Engineer: The target is a bacterial mRNA interferase: MTHGEIWTIDFGQPVGSLPSKIRPVVVMQNDLLGIKDLNTVVVIPFTSNLDRADFEPNILIEKEETGLSKDSVAVIHLIGAVNKFCLEKKVSRLSEENYQKLVEAVVKLVANE

The starting antibody Fv, numbered sequentially along each chain, is: VH: QVQLVQSGAEVKKPGSSVKVSCKASGGSISDHGLSWVRQAPGQGLEWMGWINADVETKNYAQKFQGRVIITADESSNTAYMELNSLKSEDTAVYYCAKKEIEEVESDDDFDYRQGIIWGQGTMVTVSS VL: DIVLTQTPLSLPVSLGDQASISCRSSQSVLDSFGGSSLHWYLQKPGQSPKLLIYKISNRVSGVPDRFSGSGSGTDFTLKISRVEAEDLGVYFCSQKDGDKRITFGAGTKLELK

A model of the two together, with the target as the first chain:
């Protein structure tokens, strides 16, 4: 699995406000780093609850660009590592342009500017 | 819907090996993970190992580590389980079981249904 | 490895009875998000096991609502509100840990008195 790939993933049971369902995610990990050989991968989940786009820095991406069944929001503040074993099926891959938008959103989340 | 068809029953001598096949139709052998589970006569279920070829991961139960080899061949849409150094206690029905995930329509968020499809089982008898 | 202990090992019933089957794990079962992958299967004589309930309480499509699963931590329960003849057989709980290792309970035989 490489950057910008969209997968279905099984998160398991709820923990706090994290979703407990099977859900689409995007791989948000630099392919060139040695951490790619570890058992984990960094992902951002999608939701089709489009009201979530009102929370900066979340990003709405149309279904034509994600390959998902619905327009959806990348929920940036839910970025996190999962075990690779949780990935189920590859759906698609984001364009480099859309991937870069997610990178900038992650920087906004953490840079405290 | 995915269906799993396993190879036929086998009779083996102690010390030999067996390789059981599990062919998928109506879907891919390579996604969502596939387990091998055995059941000795009159006994419970015993998980042997798991493979997901798309994620390039597999794991074996500690009891079988070093004796079991689980593989998948995408070109034939077939998974295999090989058990080496057979003993009489390896007499069992061997099952392949595949996780399935299907998106369902929902007015709210993404929603998915999961299930498990089992092969018909393969009887392996180990006797001298 | 995690040990699953089912009680009772044999459960004689009359049709129409309520039935309750317990599964206790030797330690808390968590995935990468702190969830549990506790499942329930039914195996009828001469047949492959059949998944009834996944992730503690979710019924598989086509499973009647007389089946319900509950529990948390290390203690889990499968209930059948009114046993029917088609419900007879051996019930197994299972769990999958964060390393995708699976264990099964020893089984509970639901049988007529």
């Amino acid at each position: 699995m490489t950057h910008g790939e969209i997968w279905t993933i099984d998160f398991g049971q709820p923990v706090g406000s994290l979703p407990s369902k099977i859900r689409p995610v995007v791989v948000m990990q630099n392919d060139l780093l040695g951490i790619k050989d570890l058992n984990t991968v960094v992902v951002i989940p999608f939701t089709s609850n489009l009201d979530r786009a009102d929370f900066e820095p979340n990003i709405l991406i149309e279904k034509e660009e994600t390959g998902l069944s619905k327009d959806s929001v990348a929920v940036i503040h839910l970025i996190g590592a999962v075990n690779k074993f949780c990935l189920e099926k590859k759906v698609s891959r984001l364009s480099e342009e859309n991937y870069q938008k997610l990178v900038e959103a992650v920087v906004k989340l953490v840079a405290n500017e | 819907q995915v269906q799993l068809v396993q190879s036929g029953a086998e009779v083996k001598k102690p010390g030999s090996s067996v390789k059981v096949s599990c062919k998928a139709s109506g879907g891919s052998i390579s996604d969502h993970g596939l387990s091998w589970v055995r059941q000795a006569p009159g006994q419970g279920l015993e998980w042997m190992g798991w493979i997901n070829a798309d994620v390039e991961t597999k794991n074996y139960a500690q009891k079988f580590q070093g004796r079991v080899i689980i593989t998948a061949d995408e070109s034939s849409n077939t998974a295999y389980m090989e058990l080496n150094s057979l003993k009489s206690e390896d007499t069992a029905v061997y099952y392949c079981a595949k996780k399935e995930i299907e998106e369902v329509e929902s007015d709210d968020d993404f929603d998915y249904r999961q299930g498990i499809i089992w092969g018909q089982g393969t009887m392996v008898t180990v006797s001298s | 490895d995690i040990v699953l202990t089912q009680t009772p090992l044999s459960l004689p019933v009359s049709l129409g009875d309520q039935a309750s089957i317990s599964c206790r794990s030797s330690q808390s079962v968590l995935d990468s998000f702190g969830g549990s992958s506790l499942h329930w299967y039914l195996q009828k004589p001469g047949q492959s096991p059949k998944l009834l309930i996944y992730k503690i309480s979710n019924r598989v499509s086509g499973v009647p609502d007389r089946f319900s699963g509950s529990g948390s931590g290390t203690d889990f329960t499968l209930k059948i509100s009114r046993v029917e003849a088609e419900d007879l057989g051996v019930y197994f709980c299972s769990q999958k840990d964060g390393d995708k290792r699976i264990t099964f309970g020893a089984g509970t035989k639901l049988e007529l008195k």

Analyst: None of these binders has been made or tested; all structures and binding effects are predictions.

Engineer: Does H:E103R, in CDR-H3, tend to improve or spoil predicted binding?

Analyst: It tends to spoil it, severely. H:E103 hydrogen-bonds to the target's S69 (target residues carry no prefix). With arginine, the complex cannot be modelled reliably, so a longer, oppositely charged side chain seems unsuited here.

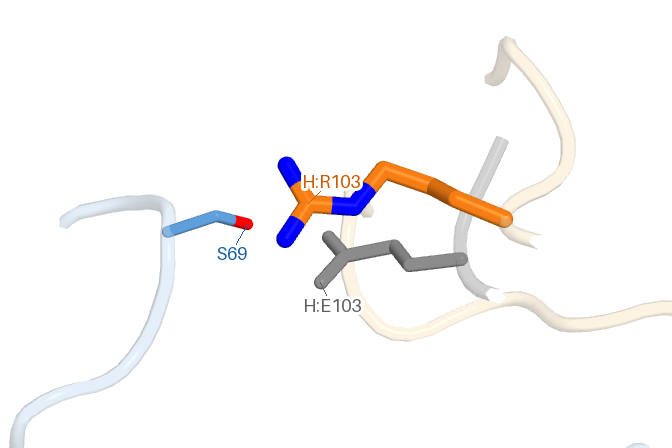
H:E103R laid onto the template's pose near S69, with the old side chain gray, the new one orange and the target blue. The close-ups each come from a single predicted structure, whose polar contacts are dashed; the text counts only contacts that most of the models share.

Engineer: How would you tag L:S37Y, in CDR-L1: better, worse or tie?

Analyst: Better, by prediction, so it becomes the template. Serine has no stable contact, whereas tyrosine lies against F11 and G12 and hydrogen-bonds to the D10 and G12 backbone. Its reach probably draws this loop closer, since L:S36 also gains a backbone bond with Q13.

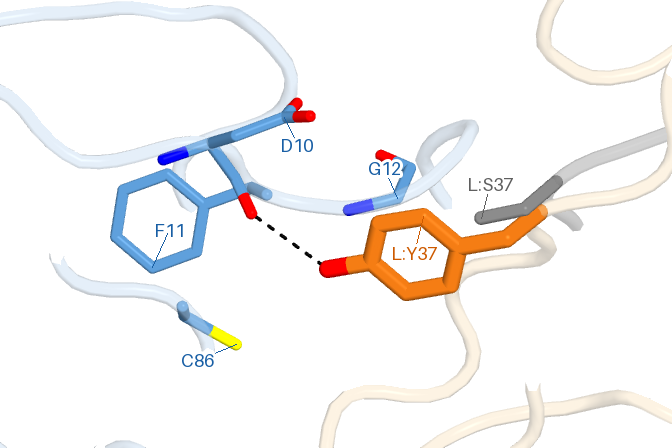
L:S37Y beside D10, F11 and G12.

Engineer: Does L:K96E, in CDR-L3, cost us any binding?

Analyst: Yes, binding is predicted to fall. Lysine rests against F85, plausibly using its long hydrocarbon stem, while the shorter, acidic glutamate makes no lasting contact. The L:S36 bond to Q13 and the L:Y37 contact with F11 also go.

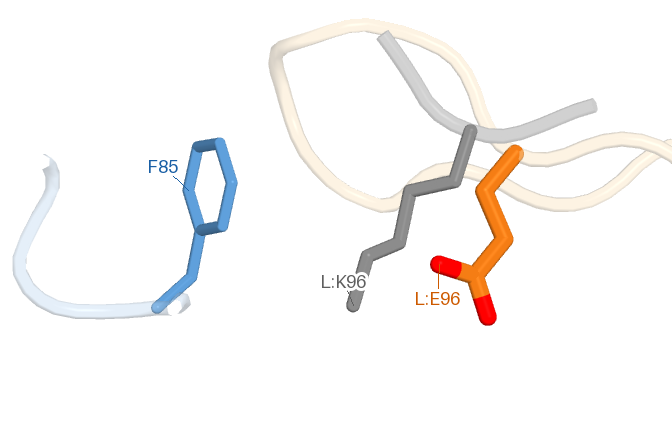
L:K96E near F85.

Engineer: Tell me whether H:F110D, in CDR-H3, binds better or worse than the template.

Analyst: Far worse in the prediction, with no trustworthy bound arrangement. Phenylalanine nestles among P24, F46, T47, S48, L68, K70 and S72. A small, charged aspartate presumably cannot fill that space and is costly to bury.

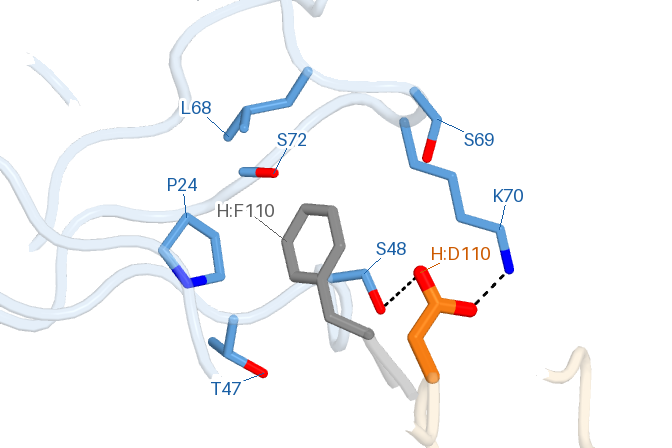
H:F110D among P24, T47, S48, L68, K70 and S72.

Engineer: Does L:K55R, in CDR-L2, help or hurt?

Analyst: It is expected to hurt. Arginine keeps the salt bridge to D10 and the G12 contact, but lysine's bond to the F11 backbone gives way to one with Q13. L:Y37 loses its hold on F11 and its G12 bond, though it gains F85. The bulkier head may disturb its neighbors.

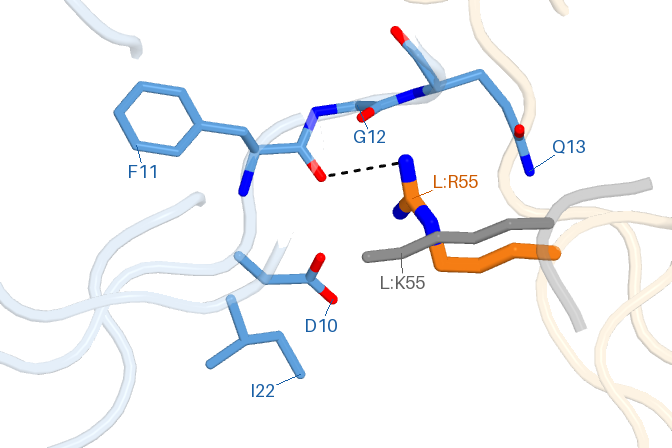
L:K55R beside D10, F11, G12 and Q13.

Engineer: Better, worse or tie for L:Y37N?

Analyst: Worse, as modelled. Asparagine retains none of tyrosine's contacts with D10, F11 and G12, and H:W50 leaves F85. Like serine, it is polar but apparently too short to reach.

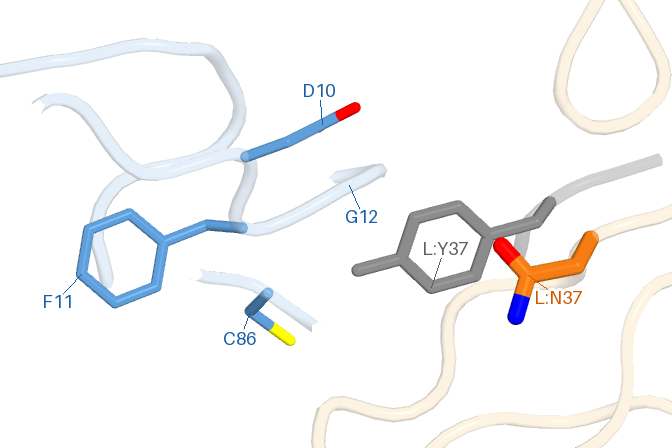
L:Y37N near D10, F11 and G12.

Engineer: Is there a binding cost to H:V55A, in CDR-H2?

Analyst: No, it gains predicted binding and becomes the template. Valine touches W7 and L87, alanine only W7. The smaller side chain may let the heavy chain settle closer: H:G33 now bonds to E88, H:N52 bonds to the L87 backbone, and H:T57 meets K84, although H:H32 loses a bond to E88.

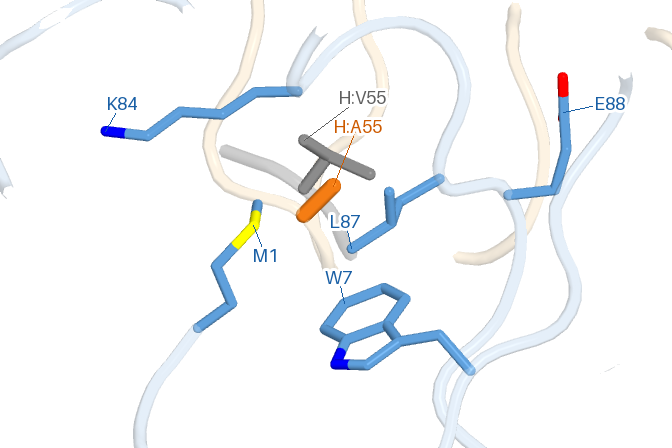
H:V55A with W7, K84, L87 and E88.

Engineer: Where does H:Y112A+L:N58D leave us against the template?

Analyst: Much worse off, by prediction. In CDR-H3, tyrosine covers T8 and I22, while alanine reaches only I22. In CDR-L2, asparagine's hydrogen bond to Q13 gives way to an aspartate that just grazes Q13 and S20. Either loss could matter, and this mutant cannot separate them.

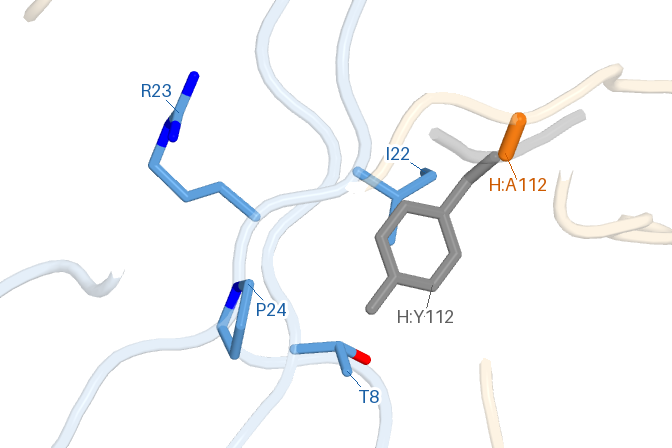
H:Y112A near T8, I22, R23 and P24.

Engineer: Does H:S106A+H:F110M, both in CDR-H3, improve or spoil things?

Analyst: It is predicted to spoil binding badly. H:S106 has a backbone bond to K70, which alanine only brushes. Methionine keeps P24, T47 and S48 and adds a backbone bond to R23, but loses F46, L68, K70 and S72. A flexible chain may replace the flat ring poorly, though both mutations could contribute.

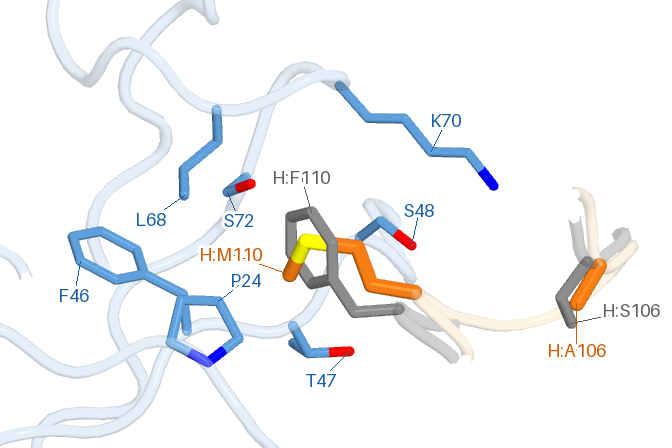
H:S106A+H:F110M with P24, F46, T47, S48, L68, K70 and S72.

Engineer: What tag does H:G33L+L:S57A get?

Analyst: A predicted tie, so the template stays. In CDR-H1, leucine gives up glycine's backbone bond to E88, but H:H32 regains one there, perhaps compensating. In CDR-L2, neither serine nor alanine engages the target steadily.

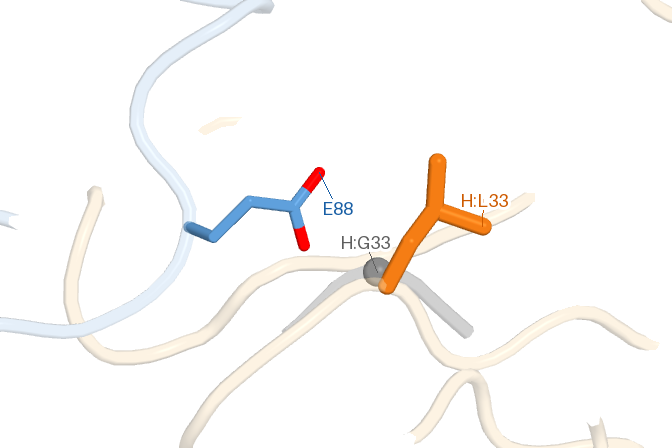
H:G33L beside E88.

Engineer: Do we lose anything with H:Q114E+L:L38F?

Analyst: No, computed binding improves, and both mutations enter the template. The direct contacts don't explain why. In CDR-H3, glutamate keeps glutamine's contact with I22 but puts a negative charge near D10, and neither leucine nor phenylalanine at L:38 has a stable contact. CDR-L1 does shift: L:F33 leaves F11 and gains T40 and A81, L:D31 bonds to N83 instead of G12, and L:Y37 loses its D10 bond. Neither mutation can be credited alone.

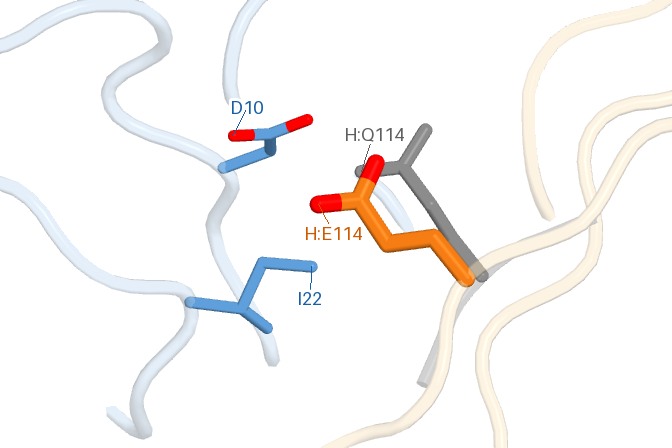
H:Q114E near D10 and I22.

Engineer: Is H:D31E+H:A53V better or worse than the template?

Analyst: Neither; predicted binding looks about equal. Either acid at H:31, in CDR-H1, forms a salt bridge with K89. At H:53, in CDR-H2, both alanine and valine stay out of steady contact.

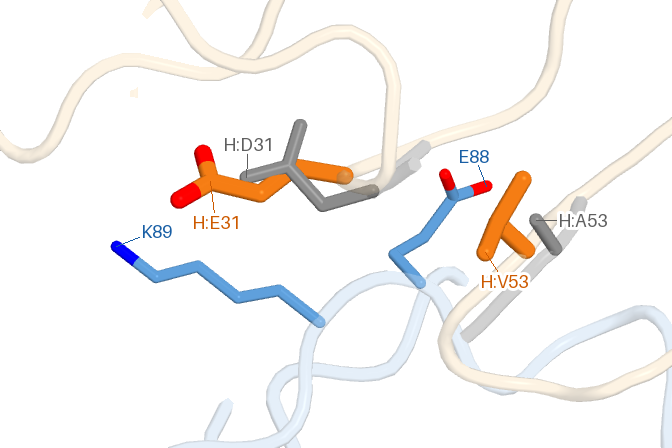
H:D31E+H:A53V near E88 and K89.

Engineer: Which way does H:Y112T tend to move binding?

Analyst: Down, in the prediction. Threonine loses T8 and scarcely reaches I22, while the H:D31 salt bridge and the H:G33 and H:N52 bonds also disappear. Consistent with the earlier alanine mutant, this suggests that a large ring is needed to span that surface.

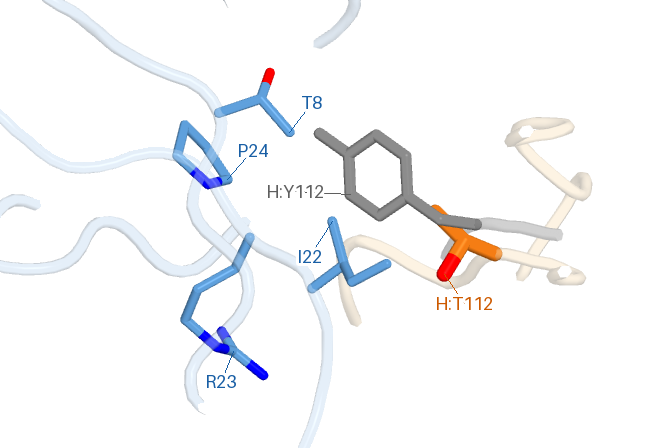
H:Y112T near T8, I22, R23 and P24.

Engineer: Tag L:F33N, in CDR-L1: better, worse or tie?

Analyst: Tie, as computed. Phenylalanine lies against T40, A81 and V82 and shares a backbone bond with N83. Asparagine only skims N83, and the L:D31 and L:G34 bonds to it vanish. The contacts don't explain the tie, but this patch seems dispensable.

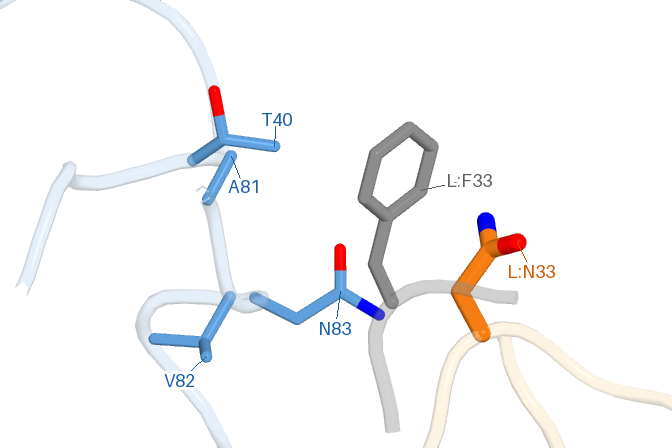
L:F33N beside T40, A81, V82 and N83.

Engineer: Does H:D31E on its own cost us anything?

Analyst: No cost; predicted binding holds, without a gain. The salt bridge to K89 persists, probably because the flexible lysine accommodates either length of acid.

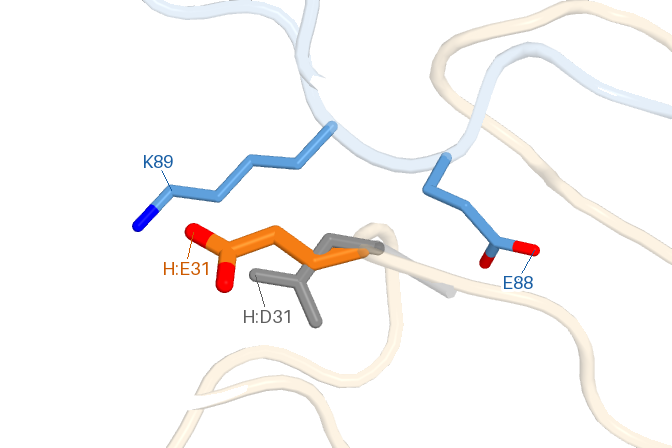
H:D31E beside E88 and K89.

Engineer: Does L:G98P, in CDR-L3, leave binding better or worse?

Analyst: Neither; the modelled binding is about the same. Glycine and proline both lack stable target contacts, and the loop apparently tolerates the stiffer backbone.

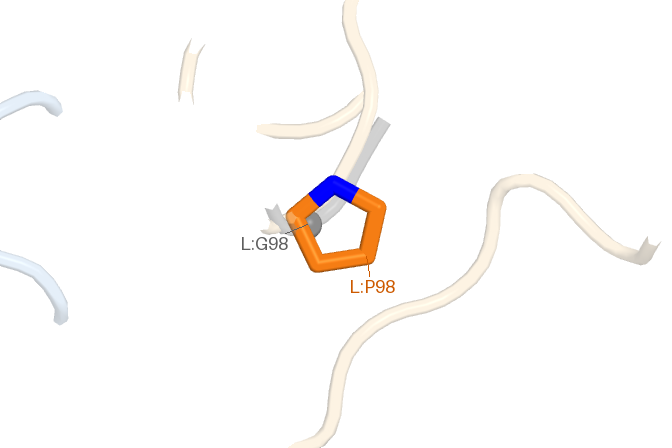
L:G98P, with no target residue close enough to draw.

Engineer: Which design is best overall?

Analyst: The template carrying H:V55A+H:Q114E+L:S37Y+L:L38F, which has a confidently modelled interface and is predicted to bind far better than the start.

Its sequence is: VH: QVQLVQSGAEVKKPGSSVKVSCKASGGSISDHGLSWVRQAPGQGLEWMGWINADAETKNYAQKFQGRVIITADESSNTAYMELNSLKSEDTAVYYCAKKEIEEVESDDDFDYREGIIWGQGTMVTVSS VL: DIVLTQTPLSLPVSLGDQASISCRSSQSVLDSFGGSYFHWYLQKPGQSPKLLIYKISNRVSGVPDRFSGSGSGTDFTLKISRVEAEDLGVYFCSQKDGDKRITFGAGTKLELK

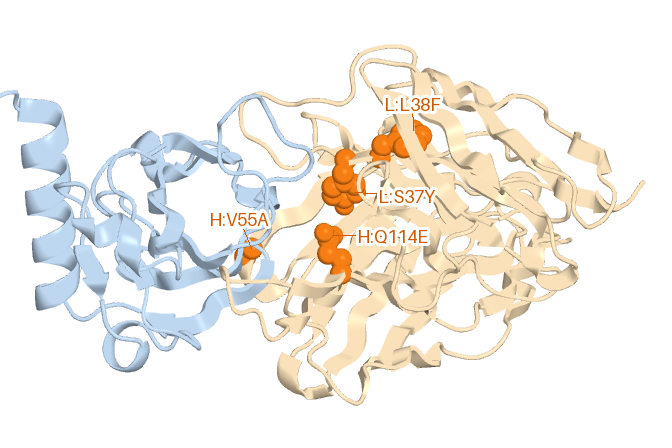
The final complex, with the target pale blue, the binder pale orange and the changed side chains as orange spheres.

Engineer: What does this target want from a binder?

Analyst: The predictions favor aromatic rings on CDR-H3: phenylalanine at H:110 among P24, F46 and L68, and tyrosine at H:112 over T8 and I22. They also favor glutamate over arginine at H:103, beside S69. Salt bridges from H:D109 to R23 and from H:K99 to D10 and E88 persist, though no mutant probes them.

Elsewhere they favor a small side chain at H:55 by W7, lysine at L:55 against D10, and lysine over glutamate at L:96. Tyrosine at L:37 beats short polar residues, although its contacts fade in the final model. H:Q114E and L:L38F are supported only as a pair. Either acid serves at H:31, and L:33 and L:98 tolerate the changes tried.

The moves predicted to hurt are shrinking H:F110, H:Y112 or L:Y37, reversing the charge at H:103 or L:96, and assuming that arginine can stand in for L:K55.